# Designing a minibinder against a DUF4365 domain-containing protein

The target was a DUF4365 domain-containing protein from Gammaproteobacteria.

Target sequence: MSNVRGQGGSLTSHSKELVSISYMFAICAQTGLNLTEPKLDNDGVDVTLRGKGYKSYAWSKPKLDIQLKCTRFKRSNINFKSSTLSFQLKKENYNELIDLDYPSILIVHTVPTNQADWIKLTNHSIGLRYNCYWYSLMGEAELSKGSRTLKIPLSQRLTPEAAMWLMEQVASKKPIQNTGGVYV

Starting binder: MEYELILERIKDEKDEMVDVQAIREEDGRKYFVSGIIYKDDDGEKRFHLINSFVDENGKPYFGFTNGDISVKNYEELKKIIDEALKKFDEEVEQ

Folding the sequences together gives this model.
Amino acid sequence: MSNVRGQGGSLTSHSKELVSISYMFAICAQTGLNLTEPKLDNDGVDVTLRGKGYKSYAWSKPKLDIQLKCTRFKRSNINFKSSTLSFQLKKENYNELIDLDYPSILIVHTVPTNQADWIKLTNHSIGLRYNCYWYSLMGEAELSKGSRTLKIPLSQRLTPEAAMWLMEQVASKKPIQNTGGVYV
Amino acid sequence: MEYELILERIKDEKDEMVDVQAIREEDGRKYFVSGIIYKDDDGEKRFHLINSFVDENGKPYFGFTNGDISVKNYEELKKIIDEALKKFDEEVEQ
């Protein structure tokens, strides 16, 4: 898997970062939000979502740190009773997201196994398969070892509306809490 | 007047899952249903509802930051679910 290369020669594991960053840029394009230059790390991409024009808010130029992960979509990771997606997060990444000195969240982008299926072209559109889901670790205790399997609500899809809601929380200096897709 | 129904087949499993969105705009508000069609371990087709709110008499909506997210009533939700299941069957039988 990690040694598989696309037709252009790049490792597929590196290309996952590109497609997930593209999703984030598409959200920014539609919302008018901005994204900092992506920063590659050990097992993902760090980006910061930025807003402007929040003059009536406590923070007029909100910033939200994002750990962006890309994973294959697997039915075995879906729990239809709890309506959640399972995602395993390593201790070091988990503990960085519980630090409350600066607003931060996890975003998990799900993709098809085959790189050739990542893009869906129609006569008049281009799509990125499949979805991003956001998750907050606000209020969680630090992990001393290993990893934690997160149960991410399927309803917490990163849409333009969700991105705007997240930034309103940040601009209002409110903690970001998992809502289960219910905003307001 | 009806919902725009968007189906996306999940390609990495045996084509037994379909993402469903039903979207309609009315008077500047967005109404939508979000769910997943899947087959359980017994092979029975099910619709798993992710997001929807039934708008009974005067019930406020819940939803995304920028709009109302609801359906007008339970019968409308049933129609959306039935239409999605029917379209899923048509695509599978091809």

All structures and binding effects described here were computed, and none has been tested experimentally.

## Strand 5 and the target's aromatic residues

Round 1 tried P60T in the binder's strand 5, where Pro60 had no lasting target contact. The predicted effect on binding was favorable, and the variant became the baseline. Thr60 made no steady contact either, and the binder's Phe64 left the target's Glu161 and Tyr183. The contacts did not explain the gain, though threonine generally suits a strand better than proline.

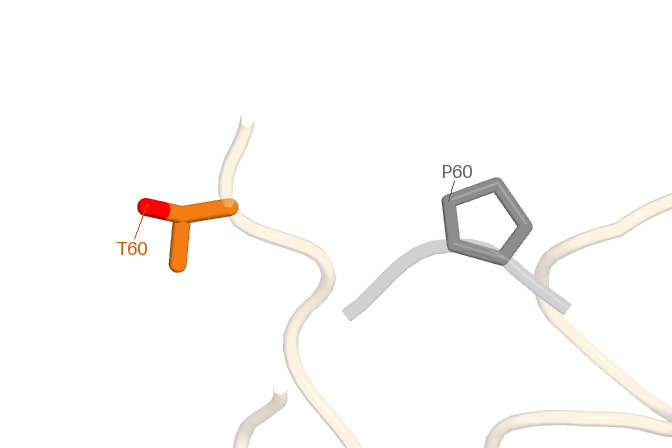
P60T with the old binder overlaid on the new pose, the old side chain gray and the new one orange; target residues, blue in close-ups, are too distant to appear. In every panel, a dashed line is a polar contact in that particular model; the description keeps to bonds found in a majority of the models.

Round 2 combined E8L/Y38L. Glu8, in strand 1, formed salt bridges with the target's Lys120 and Arg129 and packed against its Tyr130; Tyr38, in strand 3, lay against the target's Arg75 and Phe80. The pair was predicted to be far inferior to the baseline. No reliable complex emerged. Leucine could supply neither the negative charge nor the aromatic face, and either loss may have mattered.

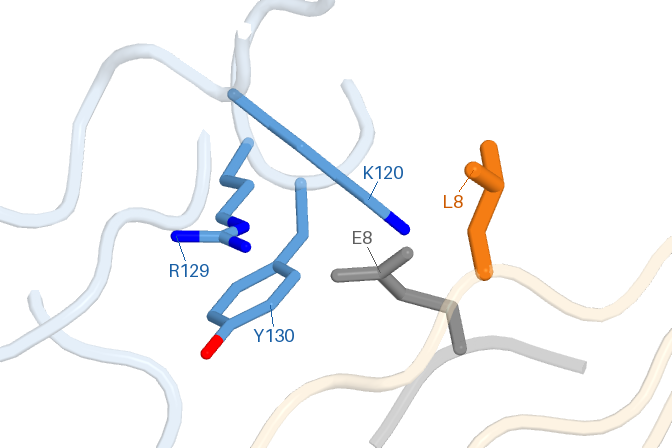
E8L overlaid on the earlier pose, beside target Lys120, Arg129 and Tyr130.

Round 3 changed loop residues with M17D/F62Y. Met17 rested on the target's Phe73 and Arg75, and Phe62 on its Val182. Predicted binding was much worse, with no dependable placement of the binder. A short, charged aspartate may have been a poor partner for the Phe73 ring, although Tyr62 could also have contributed.

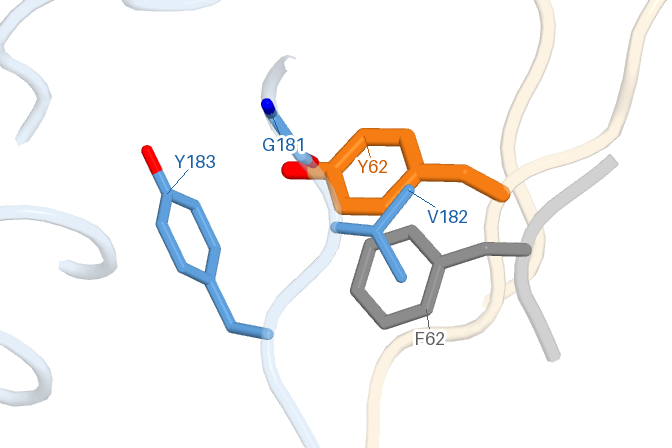
F62Y overlaid on the earlier pose, near target Gly181, Val182 and Tyr183.

Round 4 tested I10F/Q21E/H48Y. The loop residue Ile10 packed against the target's Phe73 and Tyr130, and Gln21 in strand 2 grazed its Arg157. His48, in strand 4, packed against the target's Phe80 and Ser83, hydrogen bonding to Ser83 and the Phe80 backbone. The computed verdict was strongly unfavorable, and the binder's position was uncertain. Larger rings may have crowded these sites, but no substitution was isolated.

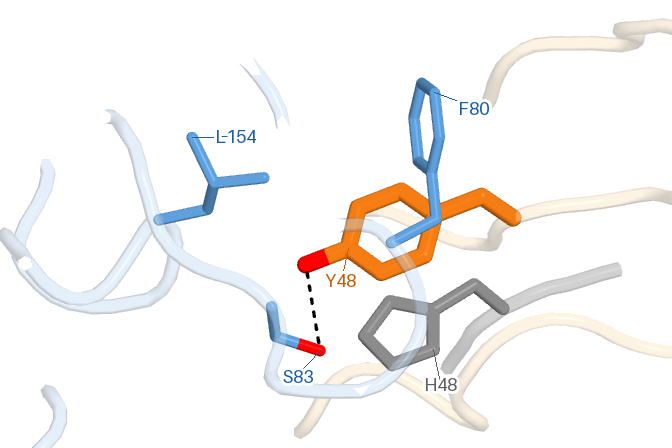
H48Y with target Phe80, Ser83 and Leu154.

Round 5 paired M17L/D89M. Met17 still lay on the target's Phe73 and Arg75, while Asp89, in the helix, had no steady contact. The variant was predicted to be superior and became the baseline. Leu17 kept methionine's partners and added the target's Phe80, and the binder's Asp12 engaged target Phe73, Lys74 and the Arg75 backbone. Branched leucine plausibly fitted this aromatic patch well, though Met89, still without contacts, may have helped indirectly.

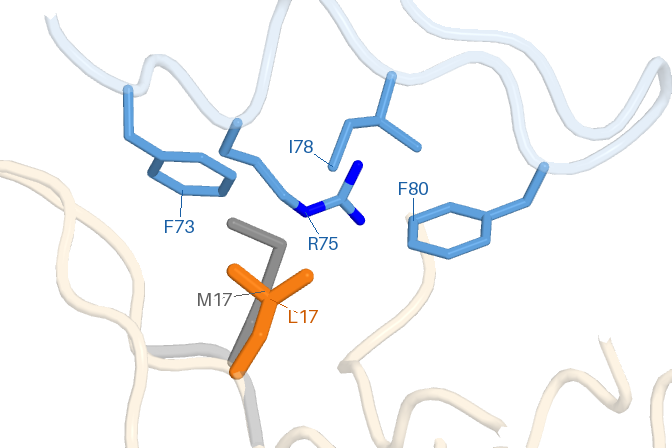
M17L among target Phe73, Arg75, Ile78 and Phe80.

Round 6 introduced E8I/F62R. Glu8 paired with the target's Lys120 and Arg129, and Phe62 brushed its Val182 and Tyr183. The binder was expected to bind much worse and had no well-defined position. As in round 2, removing the acid beside two basic residues was a likely cause, although Arg62 could not be excluded.

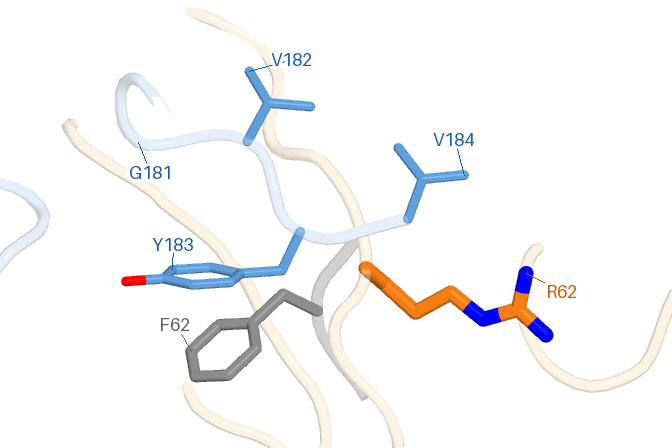
F62R near target Gly181, Val182, Tyr183 and Val184.

## The central strands and neighboring loops

Round 7 made the single substitution I50D in strand 4, where Ile50 packed against the target's Leu154 and Ser155. The prediction was sharply unfavorable, with no credible complex. Aspartate would have to shed water to sit against leucine, with little in return, so this position probably needed a nonpolar side chain.

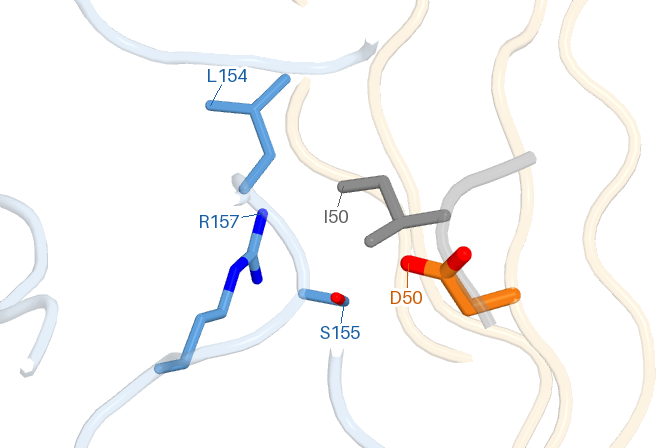
I50D overlaid on the earlier pose, with target Leu154, Ser155 and Arg157.

Round 8 combined D19Q/K39L/D68S. Asp19, in strand 2, hydrogen bonded to the target's Asn131 and formed a salt bridge with its Arg157. Lys39 made a backbone hydrogen bond to target Arg75, and Asp68 grazed target Phe80. The variant was predicted to bind better than the baseline and replaced it. Gln19 only brushed the target's Tyr130, Asn131 and Tyr133, while Leu39 and Ser68 kept their predecessors' contacts. The binder's Glu8 regained target Tyr130 and its Lys11 met target Asp117, but Asp12 lost its round 5 contacts. This mixed exchange offered no clear explanation.

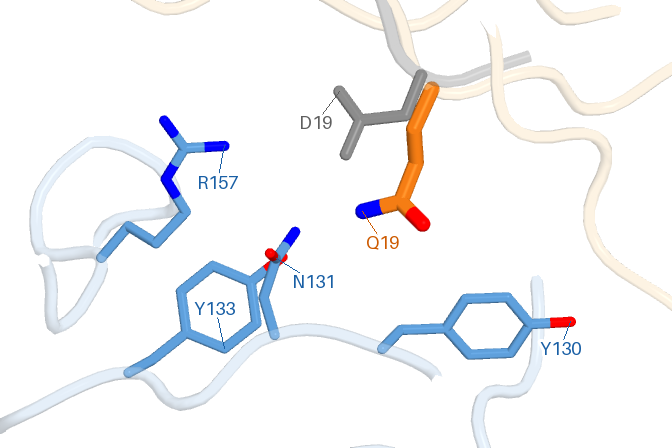
D19Q with target Tyr130, Asn131, Tyr133 and Arg157.

Round 9 tried I10F/Q19E/N51L. Ile10 sat against the target's Phe73 and Tyr130, Gln19 lightly touched the region around its Asn131, and Asn51 packed against its Ser155. Modeled binding was far worse, and no convincing pose was found. I10F was shared with round 4, making excess bulk at position 10 a suspect, though an unproven one.

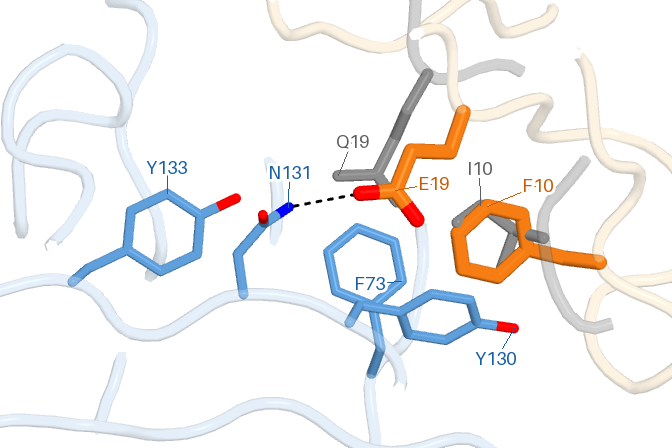
Q19E and I10F with target Phe73, Tyr130, Asn131 and Tyr133.

Round 10 placed S52E/F53E in strand 4, where neither original residue had a steady target contact. The predicted effect was unfavorable. Glu52 made no contact and Glu53 only grazed the target's Arg157, while the binder's Asp12 and Glu13 lost hydrogen bonds to target Thr113 and Arg75, respectively. Adjacent acids may have unsettled the sheet and shifted that loop.

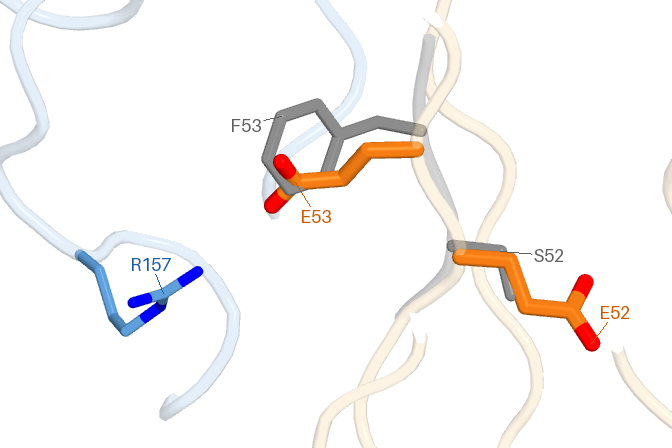
F53E and S52E with target Arg157.

Round 11 tested D12V/N51S. The loop residue Asp12 hydrogen bonded to the side chain and backbone of the target's Thr113, despite lying near its like-charged Asp117; Asn51 rested on target Ser155. The pair was predicted to be far inferior. Neither replacement held a contact, and the binder's Lys11 left target Asp117 and Arg129. Valine's side chain cannot hydrogen bond, which may have loosened the loop, while serine was perhaps too short.

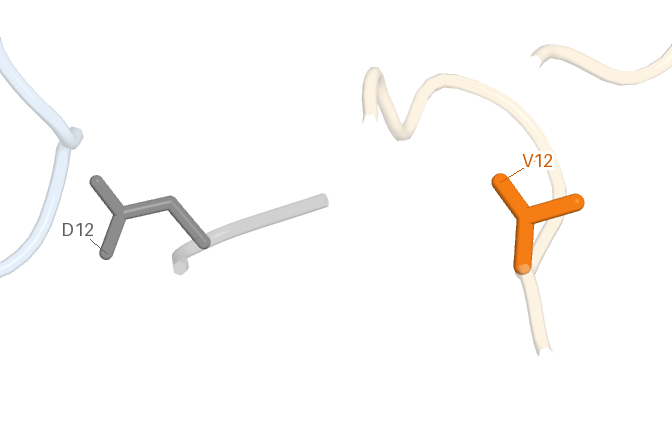
D12V with the old binder overlaid on the new pose and no target residue close enough to draw.

## The edge near Glu161 and the target's tail

Round 12 tried F32G in strand 3, where Phe32 just reached the target's Glu161. Predicted binding was essentially unchanged, and the baseline kept Phe32. Gly32 made no steady contact, suggesting that the ring had added little to the interface.

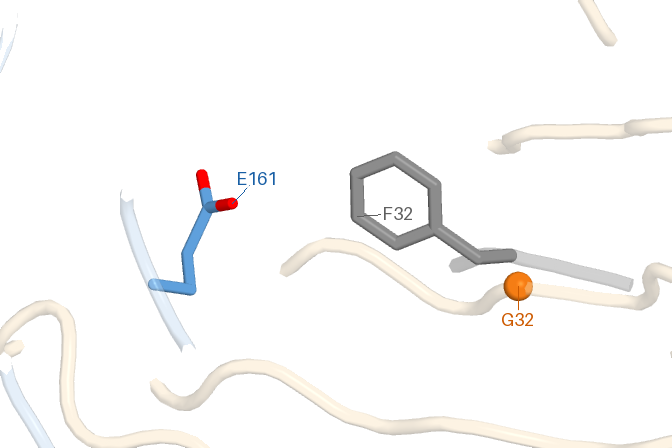
F32G with target Glu161.

Round 13 combined D55I/F62G/G67I. Asp55, in strand 4, grazed the target's Glu161, while Phe62 and Gly67 had no lasting contacts. The computed verdict was favorable, and the substitutions joined the baseline. Ile55 packed against Glu161, Gly62 brushed target Val182, and Ile67 made no contact. The binder's Thr60 displaced its Tyr61 on target Tyr183 and formed a backbone-to-backbone hydrogen bond there, while its Asn66 bonded to the target's Lys81 backbone. Removing an acid near Glu161 and making the loop more flexible could both have helped.

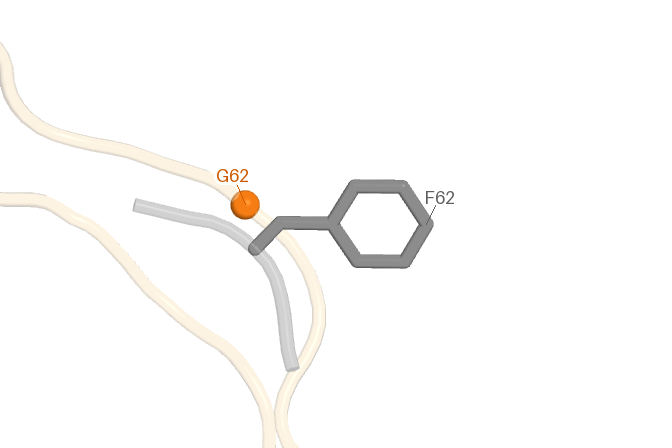
F62G, with no target residue close enough to draw.

Round 14 paired L17Q/I55V. Leu17 lay on the target's Phe73 and Arg75, and Ile55 on its Glu161. The variant was predicted to be far inferior to the baseline, and its placement was unresolved. Together with rounds 3 and 5, this suggested that position 17 preferred nonpolar residues, although the shorter Val55 might also have cost packing.

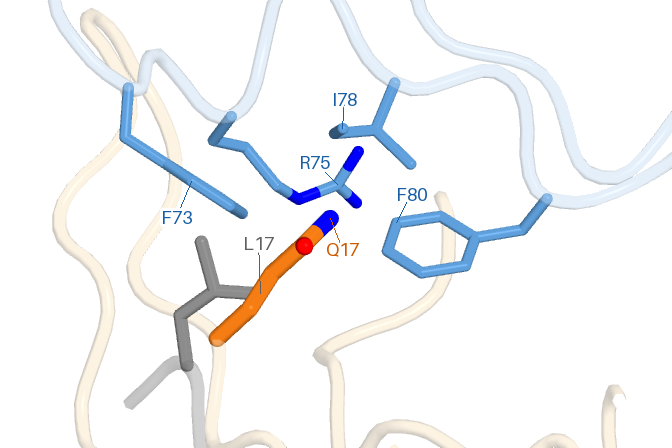
L17Q overlaid on the earlier pose, among target Phe73, Arg75, Ile78 and Phe80.

Round 15 introduced D12L/T60N/F64Y. Asp12 hydrogen bonded to the target's Thr113, Thr60 held its Tyr183 through packing and backbone pairing, and Phe64 rested on its Ser83. The binder was expected to bind much worse, and no trustworthy complex formed. Like valine earlier, Leu12 lacked a hydrogen-bonding side chain, and asparagine favors strands less than threonine, but the contributions could not be separated.

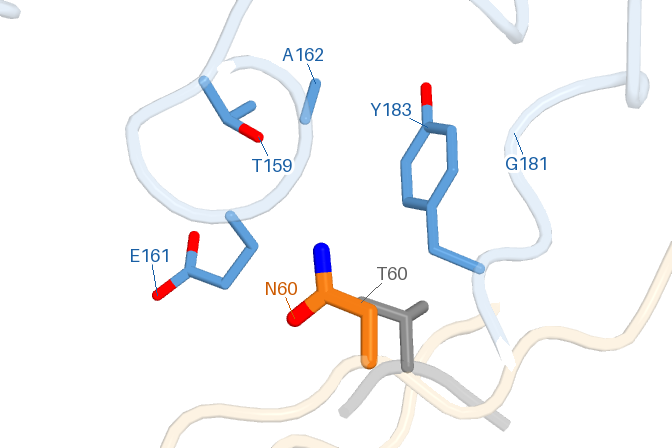
T60N overlaid on the earlier pose, near target Glu161, Gly181 and Tyr183.

Round 16 tested L49Y/F64P. Leu49, in strand 4, had no steady target contact, and the loop residue Phe64 lay on the target's Ser83. The predicted effect was favorable, so both entered the baseline. Neither new residue held a contact, but the binder's Lys59 now packed against the target's Val184 and hydrogen bonded to its backbone, while Asn66 released target Lys81. The benefit was probably indirect, perhaps through a reshaped loop or sheet.

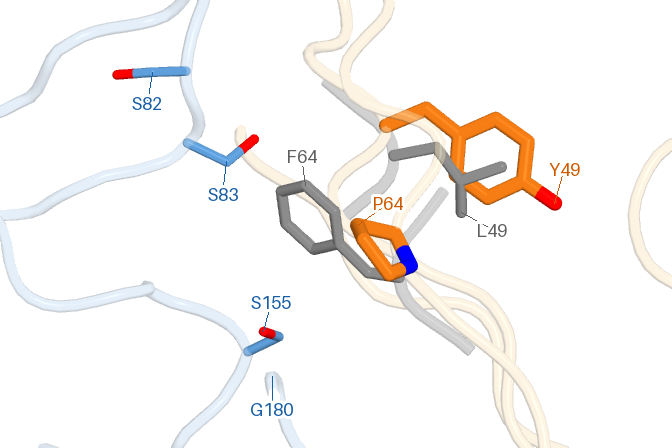
F64P and L49Y with target Ser82, Ser83, Ser155 and Gly180.

## Around Arg75 and Arg129

Round 17 tried D40Y in strand 3, where Asp40 lightly touched the target's Arg75. Modeled binding fell far below the baseline. Tyr40 merely grazed target Phe80, and although the binder's Tyr38 gained Arg75, its His48 lost the bond to the Phe80 backbone and its Lys11 left target Arg129. The bulky ring may have shifted the binder, or the acid's attraction to Arg75 mattered more than the light contact suggested.

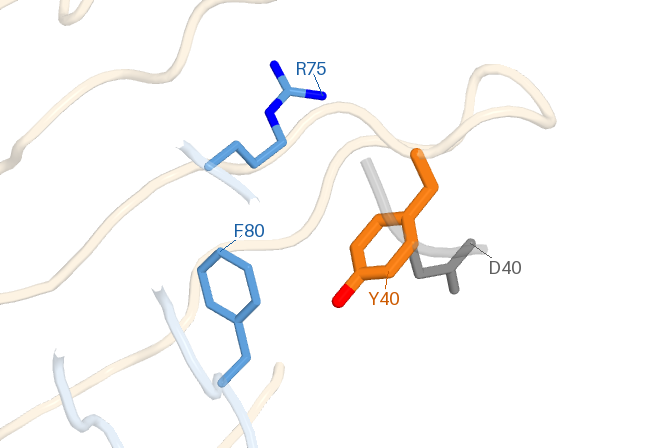
D40Y with target Arg75 and Phe80.

Round 18 combined E8R/I10T/E13K. Glu8 formed salt bridges with the target's Lys120 and Arg129 and packed against its Tyr130, Ile10 lay on its Phe73 and Tyr130, and Glu13 hydrogen bonded to its Arg75 backbone. Predicted binding was much worse, with no reliable placement of the binder. The charge reversals probably set positive side chains against basic target residues, and threonine offered less nonpolar surface than isoleucine.

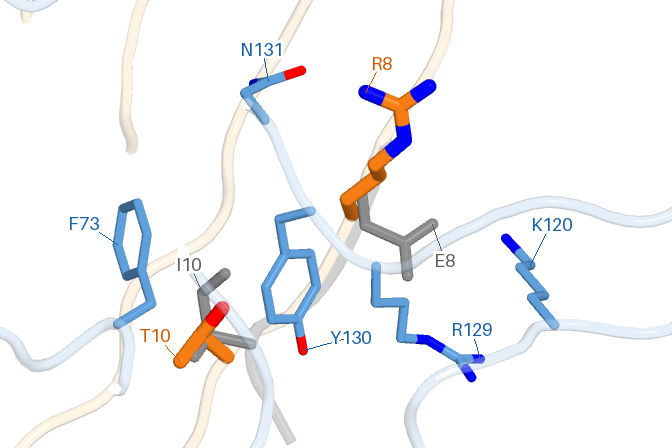
E8R and I10T overlaid on the earlier pose, with target Phe73, Lys120, Arg129 and Tyr130.

## What the target wants from a binder

The best design came from round 16 and carried P60T/M17L/D89M/D19Q/K39L/D68S/D55I/F62G/G67I/L49Y/F64P. It was predicted to bind far better than the starting design, with a confidently modeled interface.

Final binder: MEYELILERIKDEKDELVQVQAIREEDGRKYFVSGIIYLDDDGEKRFHYINSFVIENGKTYGGPTNISISVKNYEELKKIIDEALKKFMEEVEQ

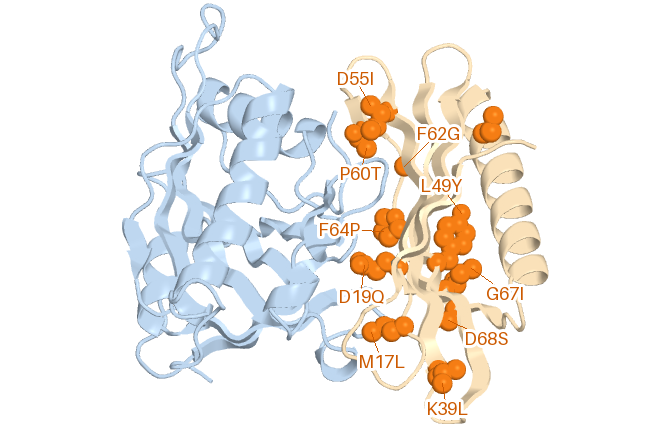
The final complex, with the target pale blue, the binder pale orange and side chains that differ from the start as orange spheres.

The predictions favored aliphatic side chains on the target's nonpolar patches: binder Ile10 against Phe73 and Tyr130, Leu17 against Phe73 and Arg75, and Ile50 against Leu154. The binder's Ile36, Tyr38 and His48 covered target Phe80, with His48 also supplying hydrogen bonds.

They also favored an acid at binder position 8, facing target Lys120 and Arg129, and a hydrogen-bonding residue such as Asp12 at target Thr113. Toward the target's tail, binder Ile55 packed against Glu161, Thr60 paired with the Tyr183 backbone, and Lys59 engaged Glu168 and Val184.

The clearest changes to avoid, each tested alone, were aspartate at binder position 50 and tyrosine at 40. Combined substitutions argued more tentatively against removing the acid at 8, polar residues at 17, nonpolar ones at 12, phenylalanine or threonine at 10, and paired acids at 52 and 53.